# Fitting a nanobody to an iron-molybdenum cofactor biosynthesis domain

How can one binder cover oily side chains without stranding the charges beside them? That is the problem posed by this site on a dinitrogenase iron-molybdenum cofactor biosynthesis domain-containing protein from Desulfosporosinus. Its helices mix phenylalanine and leucine with glutamate, arginine and histidine, and burying a polar group is costly unless it finds a partner.

Target sequence: MVIAIASIGGEISPHFGHSDGCMIYSLANQELTVNEFVNNPLARIKQGLFRQNHGKDNCSCRFFAEFLLHEIQFDVLVTGHIGDAASQLLSRRGVEVIANTKGNISDYLREYISKKGLTCPAFALS

Starting nanobody (VHH): QVQLQESGGGLVQAGGSLRLSCAASGSDSSYETVGWYRQAPGKQREFVAISNQDGGVEAGSVKGRFTISRDNAKNTVYLQMNSLEPEDTAVYYCNVPRGRNTYWGQGTQVTVSA

Predicted starting complex, target first:
């Protein structure tokens, strides 16, 4: 199982399309490990695209969701707010969207690990 | 199922240009997003560009030199590569996500000599 967490700084991004990218975690053999960080290619120009291309299907959320589907196969997305079009696109592709989440990524993952009884020895929780 | 075929690779001198093509067959993909990636020997695969029907985005490392475009009538996506550098030497792949799967082409070799 692969989990993507939309990130800005050390925090769960309040808005999916405005995130710096996603932290990618794998759950295998009851162990949660950090795989990589996937950059949002729109991070530098996300405000310009949002303002200039703001419409039903052209928001930064939808483009970033499409990009993630090209970058990595994943099962779960954790984020703050996410637009309906992007959420529906991900759900149609079999991704569970956990929206309207907030706070520090490390704290969220400590709760996730504790709740699931997982091991994460290399996990940086700061 | 979607089958992808890259073409247009080859040997070129630094400063030169190439145009790669990604043709999709099988299910109609004229409305899908198409991505370009590259992998140099001993390195991880790297994002190059992505296009949907509304536009395209190129990676920062190639922005201004590479441009992604598409021809929906031919169901083909292009990567125009200008001002090529030896660091651009890699196998270039296109991909398409469909359902729970991502489909990859076999790749086309690009070699840029000094």
């Amino acid at each position: 199982m692969v989990i993507a967490i939309a990130s800005i700084g050390g925090e769960i991004s309040p808005h999916f399309g405005h995130s710096d990218g996603c932290m990618i975690y794998s759950l295998a053999n009851q162990e949660l490990t950090v795989n990589e960080f996937v950059n949002n290619p729109l991070a530098r120009i996300k405000q310009g695209l949002f303002r200039q291309n703001h419409g039903k299907d052209n928001c930064s959320c939808r483009f970033f969701a499409e990009f993630l589907l090209h970058e990595i196969q994943f099962d779960v997305l954790v984020t703050g707010h996410i637009g309906d079009a992007a959420s529906q696109l991900l759900s149609r592709r079999g991704v569970e969207v956990i929206a309207n989440t907030k706070g520090n990524i490390s704290d969220y993952l400590r709760e996730y690990i504790s709740k699931k009884g997982l091991t994460c020895p290399a996990f940086a929780l700061s | 199922q979607v089958q992808l075929q890259e073409s247009g690779g080859g040997l070129v001198q630094a400063g030169g240009s190439l145009r790669l093509s990604c043709a999709a067959s099988g299910s109609d993909s004229s409305y899908e997003t198409v991505g370009w990636y590259r992998q140099a020997p001993g390195k991880q695969r790297e994002f190059v560009a992505i296009s949907n029907q509304d536009g395209g985005v190129e990676a920062g490392s190639v922005k201004g030199r590479f441009t992604i475009s598409r021809d929906n009538a031919k169901n083909t996506v292009y990567l125009q590569m200008n001002s090529l550098e030896p660091e651009d030497t890699a196998v270039y792949y296109c991909n398409v996500p469909r359902g729970r799967n991502t489909y990859w082409g076999q790749g086309t070799q690009v070699t840029v000599s000094a």

All structures and binding effects here are model predictions, not experimental findings. Residues are numbered sequentially along each chain, without an antibody numbering scheme. Each candidate makes two substitutions in the nanobody and is compared with the baseline, the best design so far.

## The binding loops along the target's helices

Problem: What happens when arginine 98 goes to glutamate and threonine 102 to isoleucine, both in CDR3?

Solution: Computed binding goes up sharply, and this becomes the baseline. Thr102 hydrogen-bonds to the backbone of target Leu69, whereas Ile102 rests against target His70, Ile72 and Gln73, plausibly a better use of a partly nonpolar surface. Arg98 only grazes target Arg93; Glu98 makes no lasting contact but removes a possible repulsion. Binder Ile68 and Asn101 also gain hydrogen bonds, to target Arg51 and Gln73 respectively. Either substitution could be responsible.

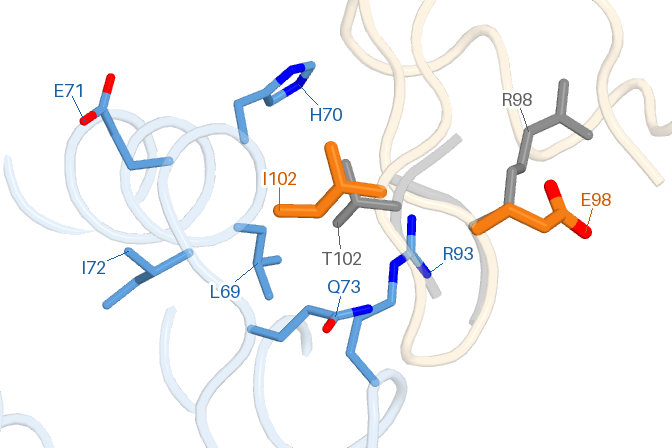
Threonine 102 to isoleucine and arginine 98 to glutamate near target His70, Ile72 and Arg93, with old side chains gray, new ones orange and target residues blue. The close-ups each come from a single predicted structure, whose polar contacts are dashed; the text goes by what most predictions agree on, which may be fewer bonds.

Problem: How does the design respond to valine 57 to leucine in CDR2, with asparagine 101 to threonine in CDR3?

Solution: Predicted binding is stronger, and both substitutions are kept. Leu57 retains valine's contacts with target Leu42, Phe50 and Phe63 and also reaches Pro41, which binder Phe47 stops touching. Thr101 gives up the hydrogen bond to target Gln73. The longer reach into a hydrophobic patch may explain the gain, though it is not tested alone.

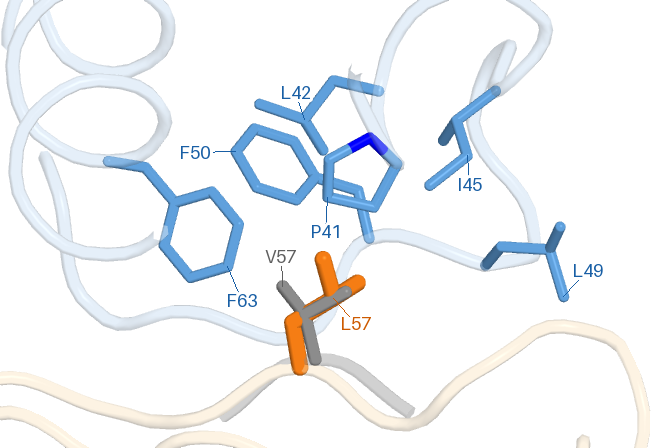
Valine 57 to leucine among target Pro41, Leu42, Phe50 and Phe63.

Problem: What follows from glutamate 58 to valine in CDR2 and proline 97 to leucine in CDR3?

Solution: The calculation strongly disfavors the pair, and gives no reliable bound structure. In the baseline, Glu58 forms a salt bridge with target Arg51, while Pro97 lies against target Leu69 and His70 and hydrogen-bonds through its backbone to Arg93. Valine cannot pair with a charge, and leucine lacks proline's backbone restraint; either loss could matter.

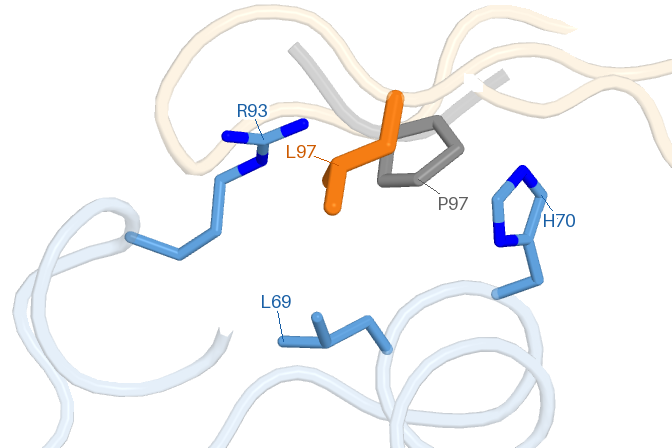
Proline 97 to leucine beside target Leu69, His70 and Arg93.

Problem: Where does threonine 33 to tyrosine in CDR1, with isoleucine 102 to serine, take the design?

Solution: It scores far below the baseline in predicted binding, with no dependable placement on the target. Thr33 fits against target Glu66 and His70, hydrogen-bonding to the latter, and a tyrosine ring may be too large there. Serine also offers little of the nonpolar surface that Ile102 presents to target His70 and Ile72.

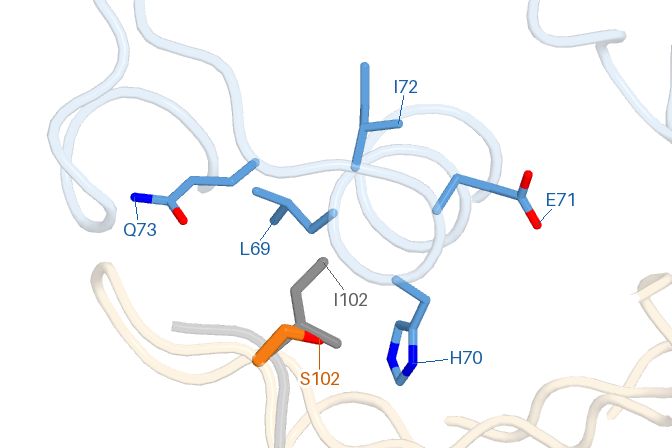
Isoleucine 102 to serine near target His70 and Ile72, with the variant laid onto the baseline pose.

Problem: What is the effect of proline 97 to isoleucine and arginine 100 to asparagine in CDR3?

Solution: Computed binding drops steeply. Ile97 still touches target Leu69 and His70, but merely rests against Arg93 where proline makes a backbone hydrogen bond. Asn100 keeps its backbone bond to target Gln73, yet loses arginine's salt bridge with Asp75 and its bonds to the Phe74 and Arg93 backbones. Lost polar contacts and a looser loop are both plausible causes.

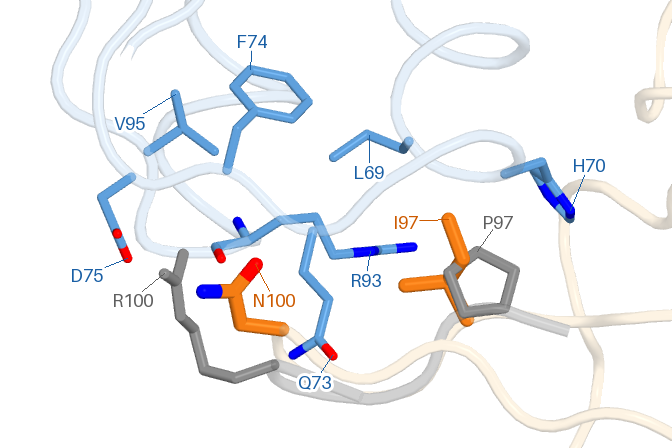
Arginine 100 to asparagine and proline 97 to isoleucine near target Leu69, His70, Asp75 and Arg93.

## The hydrophobic patch around target Phe63

Problem: How do threonine 33 to serine and leucine 57 to phenylalanine compare with the baseline?

Solution: Predicted binding is essentially unchanged, and the baseline stays. Ser33 preserves threonine's contacts and adds a hydrogen bond to target Glu66. Phe57 covers target Pro41, Leu42 and Phe63 but misses Phe50. With small losses at binder Asn52 and Arg100, the exchanges appear to balance.

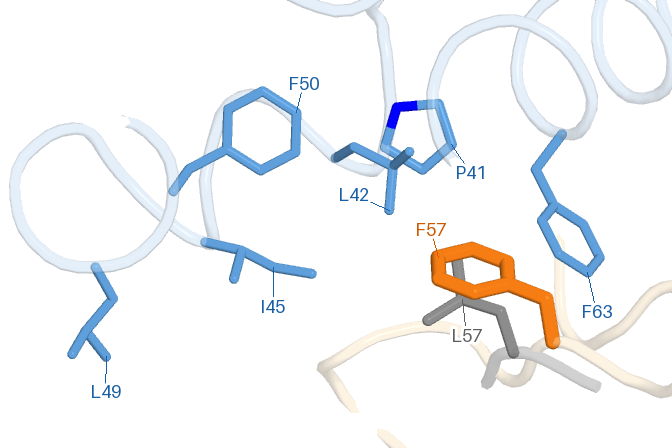
Leucine 57 to phenylalanine among target Pro41, Leu42, Phe50 and Phe63.

Problem: What comes of isoleucine 50 to valine and leucine 57 to isoleucine, both in CDR2?

Solution: Predicted binding is much weaker. Ile50 spans target Phe63, Glu66, Phe67 and His70, whereas Val50 reaches only His70. Ile57 holds target Leu42 and Phe63 but loses Pro41 and Phe50. Both substitutions are chemically conservative, so length and branching seem to matter here as well as hydrophobicity.

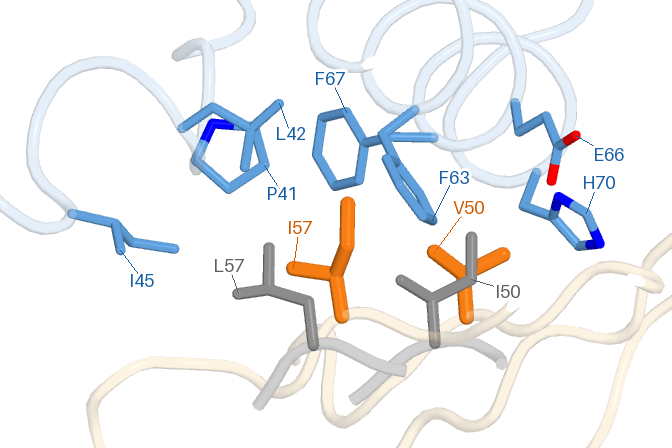
Leucine 57 to isoleucine and isoleucine 50 to valine facing target Pro41, Leu42, Phe63, Phe67 and His70.

## The charged rim

Problem: What does the calculation make of glutamate 58 to arginine with isoleucine 102 to glutamate?

Solution: It strongly disfavors them and settles on no trustworthy complex. Arg58 would put a positive charge where glutamate pairs with target Arg51. Glu102 would bring a charge to the surface of target His70 and Ile72 that isoleucine covers. Either mismatch could suffice.

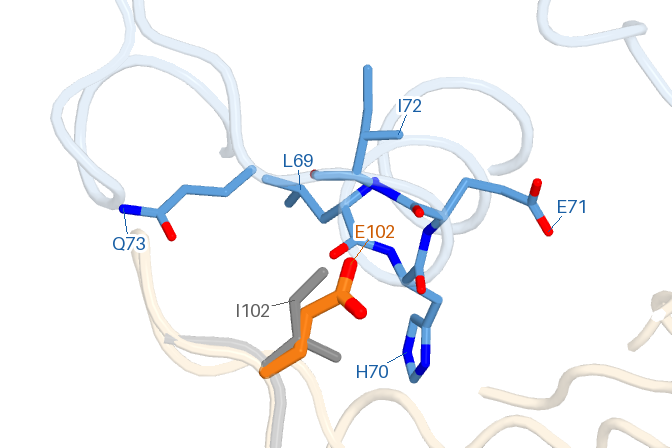
Isoleucine 102 to glutamate near target His70, Glu71 and Ile72, with the variant laid onto the baseline pose.

Problem: How does glutamate 58 to aspartate fare alongside proline 97 to lysine?

Solution: Computed binding goes down a long way, and the binder shifts. Asp58 keeps the charge but loses the salt bridge to target Arg51, perhaps because it is shorter. Lys97 hydrogen-bonds to the backbones of target Leu69 and Ile72 but lacks proline's bond to Arg93. Binder Asn95 also loses its bond to the target's His70 backbone, so the disturbance extends beyond the substituted positions.

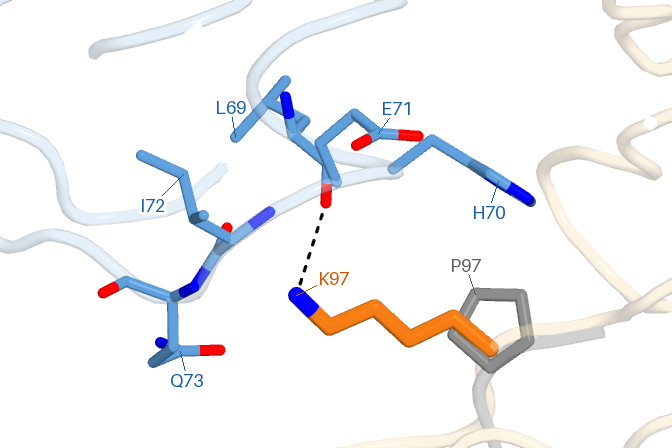
Proline 97 to lysine near target Leu69, His70 and Ile72, with the old binder laid onto the new pose.

Problem: What results from aspartate 54 to histidine in CDR2 and arginine 100 to tyrosine?

Solution: The candidate scores far below the baseline in the calculation, and its position on the target is uncertain. Asp54 pairs with target Arg62 and Arg100 with target Asp75. Neither replacement carries the matching charge, so the likely cost is losing salt bridges in two loops at once.

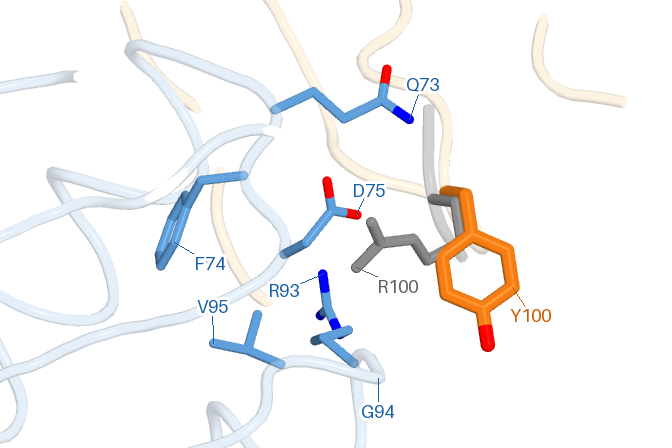
Arginine 100 to tyrosine near target Gln73, Asp75 and Arg93, with the variant laid onto the baseline pose.

Problem: What changes with glycine 55 to leucine and glutamate 58 to leucine in CDR2?

Solution: Predicted binding is far weaker. Gly55 hardly meets the target, while Leu55 contacts its Asn53 and Phe63. Leu58 trades the salt bridge with target Arg51 for packing and a backbone hydrogen bond with Phe50. Binder Asp54 also loses target Arg62. The added nonpolar contact apparently cannot repay the lost charge pairs, or perhaps glycine's flexibility.

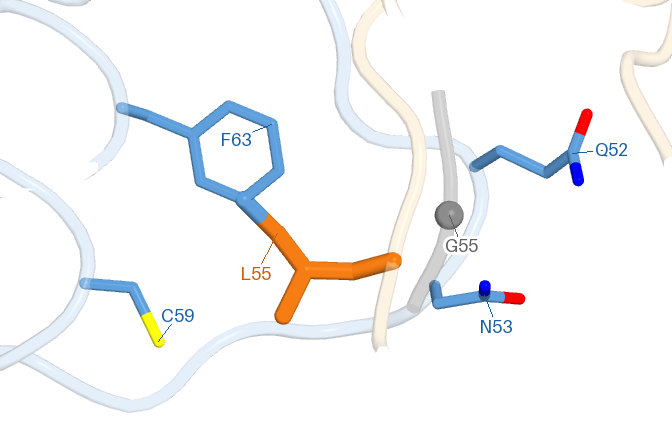
Glycine 55 to leucine near target Gln52, Asn53 and Phe63.

## The helix bearing target Glu66 and His70

Problem: What happens with threonine 33 to serine and asparagine 52 to phenylalanine in CDR2?

Solution: The calculation favors this candidate, which becomes the baseline. Ser33 hydrogen-bonds to target Glu66 as well as His70. Phe52 gives up asparagine's bond to Glu66 but lies against both that residue and target Phe63, so serine may take over the polar role while the ring covers nonpolar surface. Binder Gly56 gains a backbone bond with target Asn53, while binder Ile50 and Leu57 lose some packing. Ser33 brought no net gain alongside Phe57, which hints at Phe52 without isolating it.

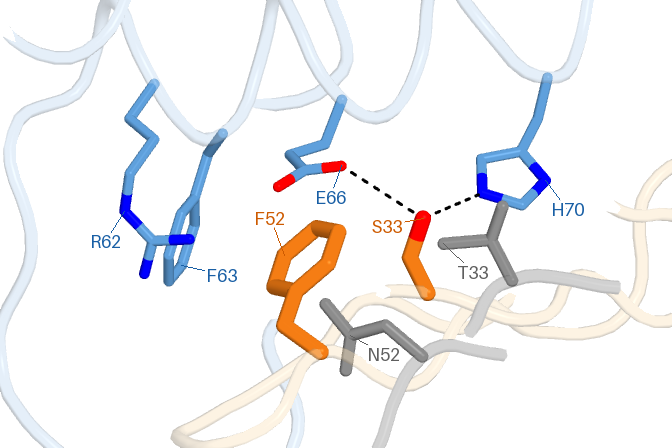
Asparagine 52 to phenylalanine and threonine 33 to serine against target Phe63, Glu66 and His70.

Problem: How do glycine 35 to asparagine in CDR1 and valine 96 to histidine in CDR3 affect the design?

Solution: Computed binding falls sharply, and no convincing complex emerges. Both original residues only brush target His70, so lost contacts explain little. The larger side chains may crowd that histidine or disturb the nanobody's own packing.

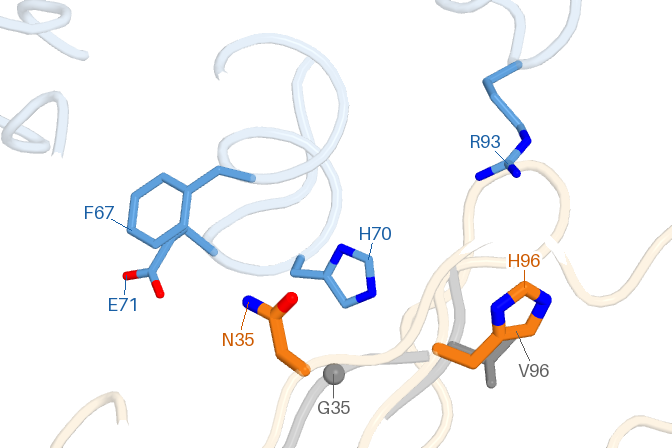
Glycine 35 to asparagine and valine 96 to histidine near target Phe67, His70 and Glu71.

Problem: What about valine 34 to leucine in CDR1 with asparagine 95 to proline in CDR3?

Solution: The pair is heavily disfavored by the calculation, again without a well-defined pose. Asn95 hydrogen-bonds to both the side chain and the backbone of target His70. Proline's side chain can do neither, and it may distort the base of CDR3. Val34 has little target contact, so any effect of leucine may be indirect.

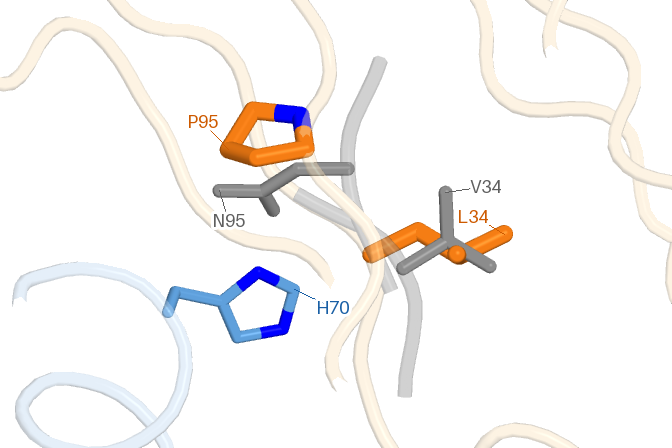
Asparagine 95 to proline and valine 34 to leucine near target His70.

## CDR2 beside target Asn53, with CDR3

Problem: How does leucine 57 to phenylalanine do when paired with arginine 100 to glycine?

Solution: Computed binding holds about level, and the baseline is retained. Leu57 now touches target Pro41 and Phe67 and makes a backbone bond to Asn53. In a shifted pose, Phe57 loses that bond but adds target Leu42 and Phe63. Gly100 gives up the salt bridge with target Asp75. That bridge is therefore dispensable in this combination, possibly because the broader packing compensates.

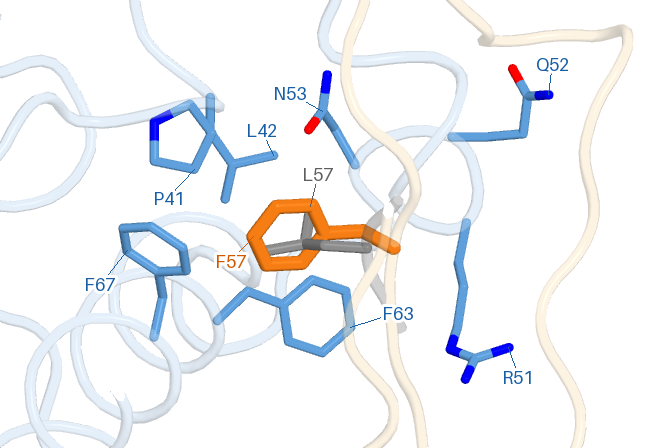
Leucine 57 to phenylalanine near target Pro41, Leu42, Phe63 and Phe67.

Problem: What follows from leucine 57 to asparagine and asparagine 95 to glutamine?

Solution: Predicted binding is much weaker, and the binder moves. Asn57 touches only target Phe63, losing leucine's contacts with Pro41, Phe67 and Asn53. Gln95 keeps both hydrogen bonds to target His70. A polar side chain in the hydrophobic patch is the likelier cause, although glutamine's extra length could contribute.

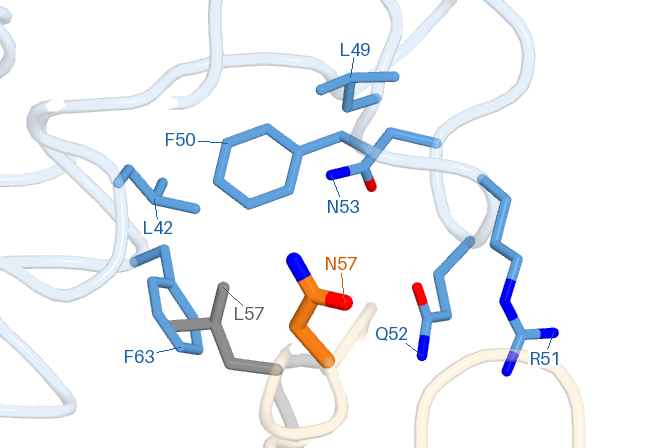
Leucine 57 to asparagine near target Leu42, Asn53 and Phe63.

## What the target asks of a binder

The best design carries Ser33, Phe52, Leu57, Glu98, Thr101 and Ile102. Its predicted binding is far stronger than the starting nanobody's, and the modelled interface is moderately confident.

Final sequence: QVQLQESGGGLVQAGGSLRLSCAASGSDSSYESVGWYRQAPGKQREFVAISFQDGGLEAGSVKGRFTISRDNAKNTVYLQMNSLEPEDTAVYYCNVPEGRTIYWGQGTQVTVSA

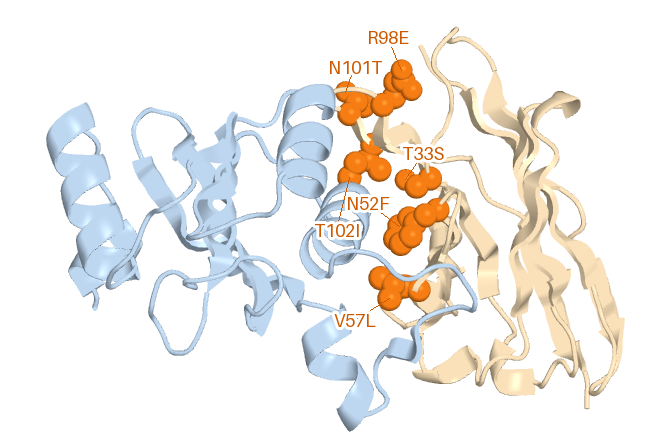
The final complex, with the target pale blue, the binder pale orange and side chains that differ from the start as orange spheres.

Because substitutions come in pairs, preferences at single positions are inferences. The predictions favor a close fit around target His70: a small hydroxyl side chain at binder position 33, hydrogen bonding from Asn95 and Tyr37, and nonpolar cover from Ile50, Pro97 and Ile102. Over target Pro41, Phe63 and Phe67, they favor phenylalanine at binder position 52 and leucine at 57, where phenylalanine does about as well.

At the rim, they favor binder Glu58 opposite target Arg51 and binder Asp54 opposite target Arg62. Binder Arg100 pairs with target Asp75 but appears more negotiable.

The predictions disfavor candidates that replace Pro97 or Glu58, shorten Ile50, put polar side chains at 57 or 102, or add bulk at 33, 35 and 96 near the target's histidine.